# Side-chain requirements of a minibinder for a HAD-IA family hydrolase

The target was a HAD-IA family hydrolase from Spirochaetales. Its binding site was a largely helical surface, rich in aromatic and aliphatic side chains and bordered by charged residues.

Target sequence: MAIKAVAFDLDGTFYPYSRIFSISLFLALCHPWFIFQFSRVRKEIRSICPIDNFRELQAELLAERLAITRESAKEAIERIIYDKFENLFRLMKPFPHLRVALEELKGEGCKLAVLSDFPVKRKLSYLGLDGLWDYTLSSEETNYLKPNREPFLKIVKTLKVDPGEILFVGDRYHYDVVGARQVGMKTAHFTRIAEVNGLADFTFNSYKDFFELVNNI

Starting minibinder, 91 residues: GDDDDEELFLKLLGAINETDNHEEIMKLFFEIVKVFWKKKGMMTEEMKEELEKALKAFMKKKDRDDYDNFAELFEFVFEYQYKYYMKKKKQ

In silico complex, binder last:
């Protein structure tokens, strides 16, 4: 098998985006102004460089938008996003055949990793996928969100596999496919609707035969 | 309370998890919005009409991906709640 490692996005890739949206909608109904401005901060921060401390900058930008102190914004983000929002992922169930596909890859000696723009470990525990991963990374730990190069380079460096032998799997073309291609990874786009003139090495929408797709790269 | 809101959400999420039909999922999302707004005292007859109008407009659209569908609902919800928040702030 030419692929030696497979790295995955999490949200929208391990479970349907519609279920993530239901959690987001619930929080927006409970905390409307906060969630609205937080989503704008997350979009804005993707284009800021350099970043010295991701969580401090995030809090600073939100504080400005809400006209509150940085400390109050940081506390609110911890409570609403990193605790309450994260806790609701206990309700998620993985796509069919995902666990089987992961176990098949691991059985063939592939290294397995996760790269997400949000914290990873609680979500993997809720899915019952603990113990499968050679590396898990929240892009925030690198100070930069996808599609910036830094999170993807951290995966390459840590796995110690040539980028051309790493398959990156994600549902968001511009964050996952474009981001991973920048560092020379192979890419699989998990989607029902292929990107027009897209550059992913393949597109798929079910894990049922995923091992064979990887093996045929 | 917050516990009551989460319990209601869990029931609606259960219904969402039972279907892969995108039209049914969007109807359930609109139902979530309607129930929560009514519970919070935000549902006027005008807003009920706007919500039903938005659902009808969504159901007429074809050949859209999930991100576009959800983005439109999210924008509708944010715009309404933003107007409500700004009206309350001025009072």
């Amino acid at each position: 098998m030419a692929i030696k490692a497979v790295a995955f996005d999490l949200d929208g890739t391990f479970y349907p985006y519609s279920r993530i949206f239901s959690i987001s909608l619930f929080l927006a109904l409970c905390h409307p102004w906060f969630i609205f401005q937080f989503s704008r901060v997350r979009k804005e921060i993707r284009s800021i460089c350099p970043i010295d401390n991701f969580r401090e900058l995030q809090a600073e930008l939100l504080a400005e938008r809400l006209a509150i102190t940085r400390e109050s914004a940081k506390e609110a983000i911890e409570r609403i996003i990193y605790d309450k929002f994260e806790n609701l992922f206990r309700l998620m169930k993985p796509f069919p055949h995902l666990r089987v596909a992961l176990e098949e890859l691991k059985g063939e000696g592939c290294k397995l990793a996760v790269l997400s723009d949000f914290p990873v470990k609680r979500k993997l525990s809720y899915l019952g996928l603990d113990g499968l991963w050679d590396y898990t990374l929240s892009s925030e730990e690198t100070n930069y969100l996808k599609p910036n190069r830094e999170p993807f380079l951290k995966i390459v460096k840590t796995l110690k596999v040539d980028p051309g032998e790493i398959l990156f799997v994600g549902d968001r073309y511009h964050y996952d496919v474009v981001g991973a291609r920048q560092v020379g990874m192979k890419t699989a786009h998990f989607t029902r609707i292929a990107e027009v003139n897209g550059l992913a090495d393949f597109t798929f929408n079910s894990y049922k035969d995923f091992f064979e797709l990887v093996n045929n790269i | 309370g917050d516990d009551d809101d989460e319990e209601l959400f869990l029931k609606l999420l259960g219904a969402i998890n039972e279907t892969d039909n995108h039209e049914e999922i969007m109807k359930l999302f609109f139902e979530i919005v309607k129930v929560f707004w009514k519970k919070k005292g935000m549902m006027t007859e005008e807003m009920k009409e706007e919500l039903e109008k938005a659902l009808k407009a969504f159901m007429k659209k074809k050949d859209r991906d999930d991100y576009d569908n959800f983005a439109e609902l999210f924008e509708f919800v944010f715009e309404y709640q933003y107007k409500y928040y700004m009206k309350k702030k001025k009072q």

Binder helices 1, 2 and 4 lay against the target stretch from Tyr17 to Phe36 and reached outlying target residues, including Arg90, Asp171 and Arg192. Each design was made from the best one so far, termed the parent sequence. Every structure was modelled, and every binding outcome was a prediction drawn from the modelled interface, not a measurement.

## The rim and central hydrophobic patch

The first design combined H22F and I25F in helix 2, where His22 had packed against and hydrogen-bonded to target Arg192, and Ile25 had rested on target Ser18. In this mutant, predicted binding was diminished. Phe25 still met Ser18, but Phe22 found no stable partner. Losing the hydrogen bond may have mattered, although the two mutations were not separated.

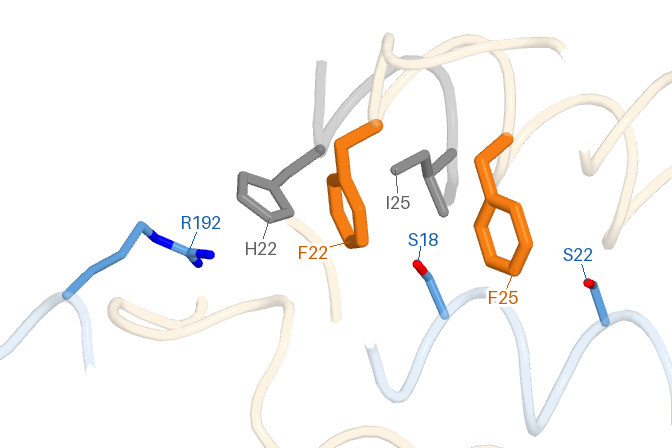
H22F and I25F near target Ser18, Ser22 and Arg192, with old side chains gray, new ones orange and target residues blue. Here and below, any dashes link polar atoms that lie close in one sampled model; the description keeps to bonds found in a majority of the models.

K61N replaced a binder loop lysine that had no lasting contact with the target. With it present, the binder's hold was predicted to loosen. Asn61 made no steady contact either, so the contacts did not explain the result.

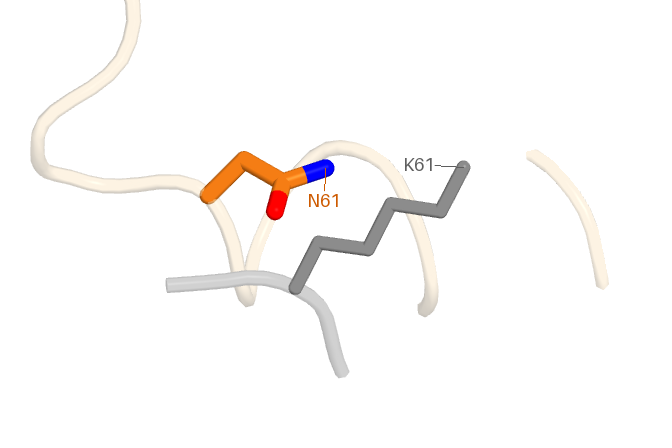
K61N, with no target residue near enough to be drawn.

F9M exchanged a helix 1 ring that lay across target Ser22, Ile23 and Phe26. Following the mutation, computed binding was reduced. Met9 retained only Phe26, while binder Leu13 took up the other two residues. A flexible chain probably covered this patch less well than a broad ring.

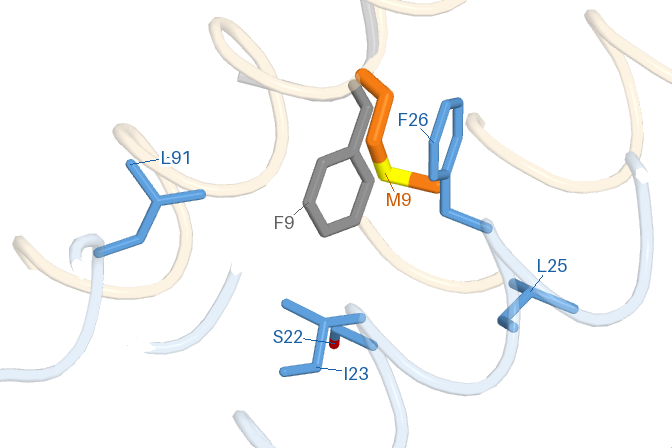
F9M with target Ser22, Ile23 and Phe26.

F29Y added a hydroxyl to a helix 2 ring set among target Ser18, Phe21, Ser22 and Leu25. Against the parent sequence, it likely lost on modelled binding. Tyr29 hydrogen-bonded to the Ser18 backbone, but binder Trp37 left target Leu29, and binder Asp66 lost its salt bridge to target Arg192. Accommodating the hydroxyl may have disturbed the wider fit.

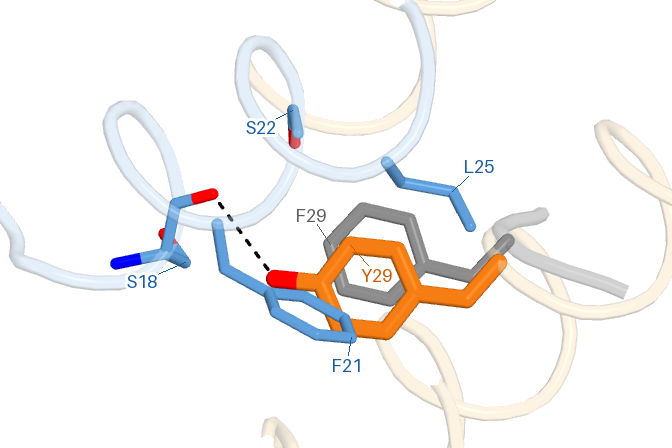
F29Y among target Ser18, Phe21, Ser22 and Leu25.

E6Q neutralised the helix 1 glutamate that formed a salt bridge with target Arg90. The mutant showed diminished predicted binding. Gln6 only grazed target Phe26 and Arg90. Because glutamine is similar in size to glutamate, the missing charge was the likely cause.

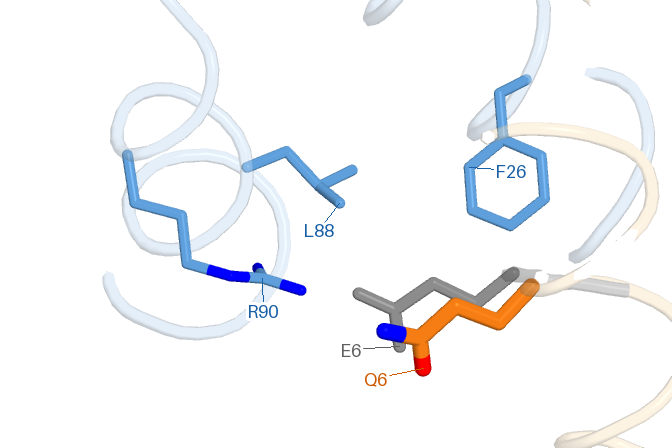
E6Q beside target Phe26, Leu88 and Arg90.

H22E put an acid in place of the histidine that engaged target Arg192. With this mutation present, the hold on the target was expected to loosen. Despite its complementary charge, Glu22 scarcely reached the arginine. As with phenylalanine here, histidine's combination of packing and hydrogen bonding apparently went unreplaced.

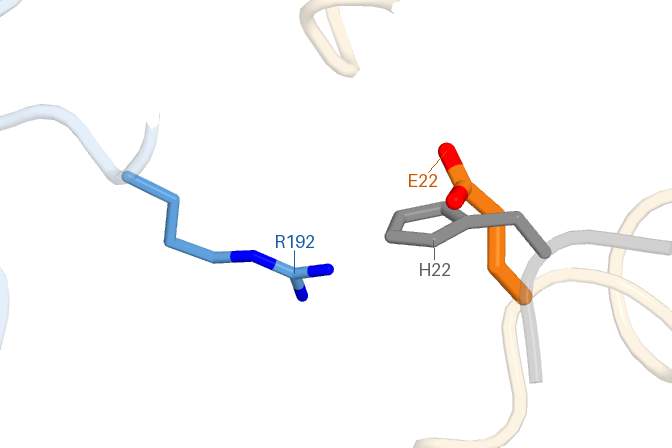
H22E beside target Arg192.

V33E and Y85M altered a helix 2 valine resting on target Leu25 and a helix 4 tyrosine resting on target Trp33. Following these mutations, predicted binding was greatly reduced. The binder could no longer be placed reliably on the target. A charge forced against leucine was a plausible cause, but Y85M could also have contributed.

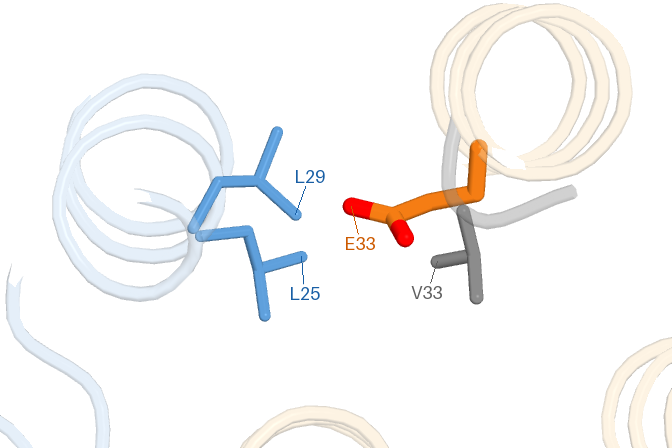
V33E with target Leu25 and Leu29.

E6L replaced the partner of target Arg90, while R64K changed a loop residue that brushed target Arg192 and Ile193. Against the parent sequence, the pair was predicted to lose on binding. Leu6 settled on target Phe26, and Lys64 only skimmed Ile193. Together with E6Q, this suggested that position 6 needed its charge, though R64K was never tested alone.

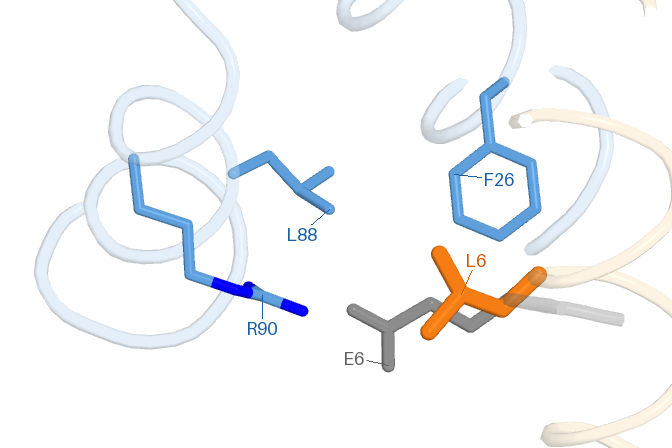
E6L beside target Phe26, Leu88 and Arg90.

F9L and Y82V removed two binder rings, the first contacting target Ser22, Ile23 and Phe26, and the second target Trp33. In the double mutant, computed binding was diminished. Val82 still touched Trp33, whereas Leu9 kept only Phe26. The resemblance to F9M pointed to poorer coverage at position 9, without excluding a cost from Y82V.

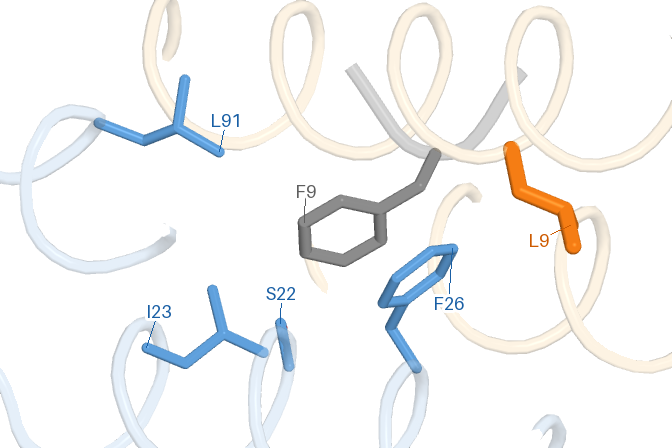
F9L with target Ser22, Ile23, Phe26 and Leu91.

## The aromatic face of helix 4 and its neighbours

F70I replaced a helix 4 ring packed against target Tyr17, Ser18 and Phe21. With isoleucine present, the binder's hold was predicted to loosen. Ile70 kept the same partners, but the binder shifted, and its Phe9 parted from target Ser22 and Ile23. The flat ring may have helped to seat the whole binder.

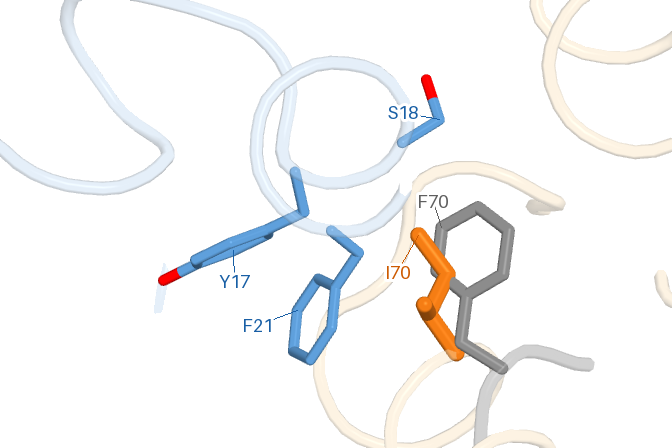
F70I against target Tyr17, Ser18 and Phe21.

F74Y added a hydroxyl one turn further along, where Phe74 met target Phe21, Ser24 and Ala28. Following the mutation, modelled binding was reduced. Tyr74 lost Ala28, and contacts around binder Tyr67 rearranged. The mostly nonpolar surroundings probably suited a hydroxyl poorly.

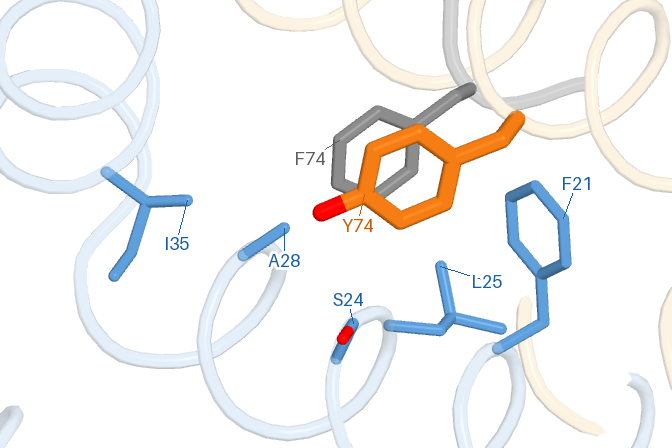
F74Y with target Phe21, Ser24, Leu25, Ala28 and Ile35.

F29I and F78Y were introduced together. Binder Phe29 had contacted target Ser18, Phe21, Ser22 and Leu25, and binder Phe78 had contacted target Ala28, Ile35 and Phe36. Against the parent sequence, this design won on predicted binding by a wide margin, and both mutations were carried forward. Ile29 touched only Phe21, while Tyr78 lay against target Trp33 and Phe36. In helix 1, Glu6, Leu13 and Ile16 gained packing against target Leu88, Ile23 and Arg19, respectively, although some other contacts lapsed. A smaller residue at 29 may have let the helices settle differently, and tyrosine may have suited its aromatic neighbours, but neither mutation could be credited alone.

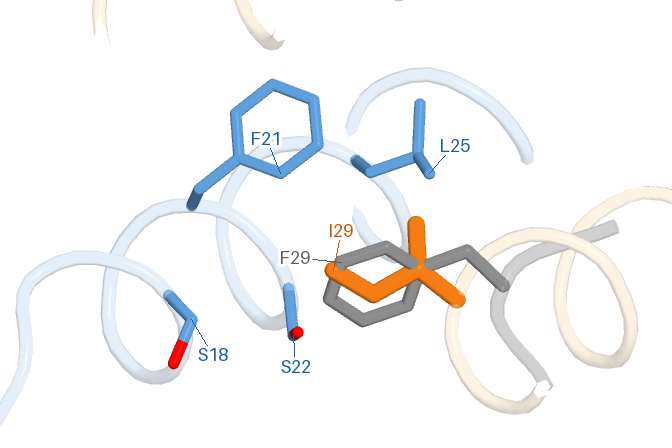
F29I among target Ser18, Phe21, Ser22 and Leu25.

I29S and F70Q made two hydrophobic binder positions polar. Both had contacted target Phe21, and Phe70 had also covered target Tyr17 and Ser18. The mutant's predicted binding was diminished. The binder shifted, with Ser29 hydrogen-bonding to target Ser22 and Gln70 to the Ser18 backbone. These bonds probably failed to repay the lost packing and the cost of removing polar groups from water.

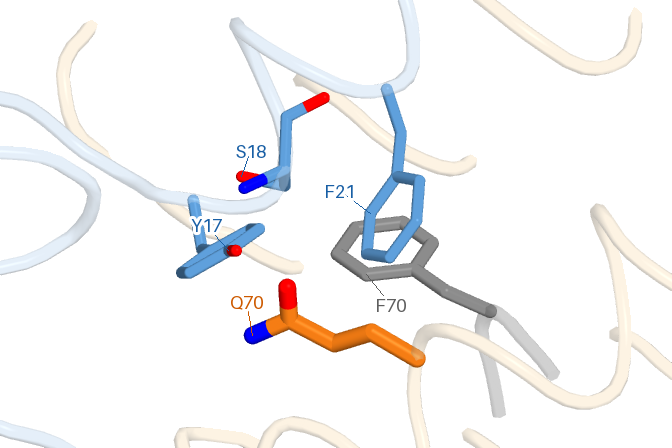
F70Q against target Tyr17, Ser18 and Phe21.

## The charged loops and flanking hydrophobic contacts

E18R reversed a helix 1 charge paired with target Lys93, and I32P replaced a helix 2 residue that lightly touched target Ser22 and Leu29. With both present, the binder's hold was predicted to loosen sharply. No dependable bound arrangement emerged. Repulsion from the lysine, distortion of the helix by proline, or both could have been responsible.

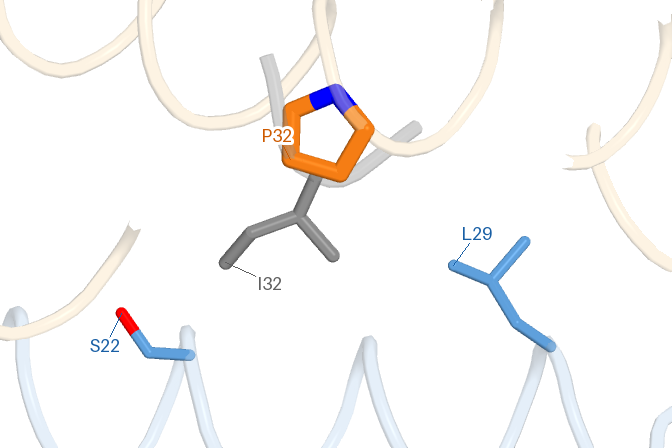
I32P near target Ser22 and Leu29.

Y67R replaced a helix 4 tyrosine that lay against target Tyr17 and Arg172 and hydrogen-bonded to the side chain and backbone of target Asp171. Following the mutation, predicted binding was enhanced, and this design became the parent sequence. Arg67 kept the packing, formed a salt bridge with Asp171 and hydrogen-bonded to the backbone of target Asp11. These interactions apparently outweighed the nearby positive charge of Arg172.

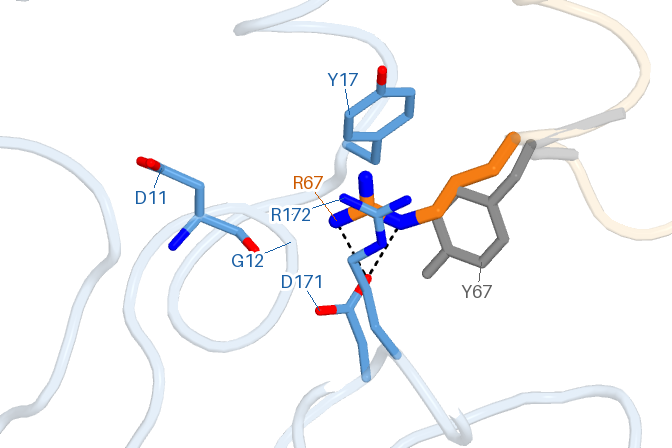
Y67R with target Asp11, Tyr17, Asp171 and Arg172.

L13F enlarged a helix 1 residue contacting target Arg19 and Ile23, while Y82F removed the hydroxyl from a ring on target Trp33. Against the parent sequence, the pair likely tied on computed binding and was not retained. Phe13 additionally reached target Leu91 and Met92, and Phe82 stayed on Trp33. Hydrogen bonds involving backbone atoms were lost at binder Ile16, Asn17 and Thr19, perhaps cancelling the added packing.

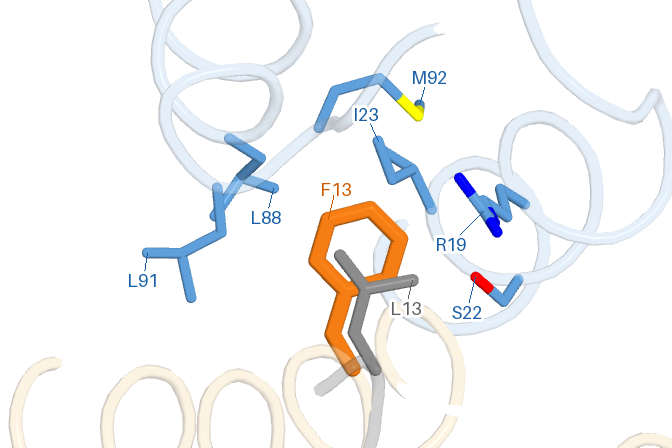
L13F with target Arg19, Ile23, Leu91 and Met92.

Y78L removed the binder ring lying against target Trp33 and Phe36. In this mutant, predicted binding was diminished. Leu78 contacted target Ile35 and Phe36 but no longer Trp33. This suggested that tyrosine fitted the aromatic cluster better than leucine did, without establishing how much it had gained over phenylalanine.

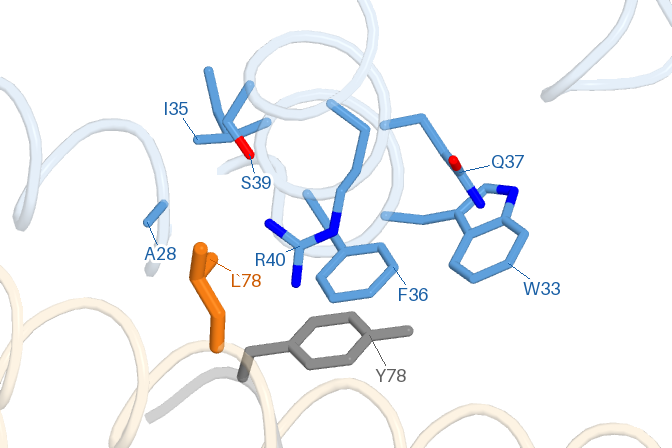
Y78L with target Trp33, Ile35 and Phe36.

## The interface as a whole

The best design carried F29I, Y67R and F78Y, and its predicted binding was far better than that of the starting minibinder.

Final sequence: GDDDDEELFLKLLGAINETDNHEEIMKLIFEIVKVFWKKKGMMTEEMKEELEKALKAFMKKKDRDDRDNFAELFEFVYEYQYKYYMKKKKQ

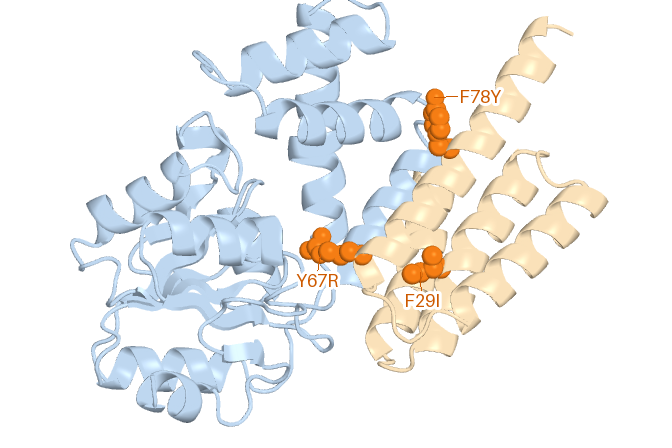
The final complex, with the target pale blue, the binder pale orange and side chains that differ from the start as orange spheres.

The predictions favoured a hydrophobic centre, with phenylalanine at binder position 9 over target Ile23 and Phe26, and at 70 and 74 around target Phe21. They also favoured isoleucine at 29 in combination with tyrosine at 78, the latter beside target Trp33 and Phe36. At the rim, the preferred binder residues were an acid at 6 for target Arg90 and arginine at 67 for target Asp171, while histidine was best left in place at 22.

Designs fared worse in the models when they had aliphatic residues at binder positions 9, 70 or 78, hydroxyl groups at 29 or 74, or glutamine at 70, even where new hydrogen bonds formed. The largest predicted losses came from paired mutations, which argued tentatively against a charge at 33, a proline within helix 2 and a positive residue facing target Lys93.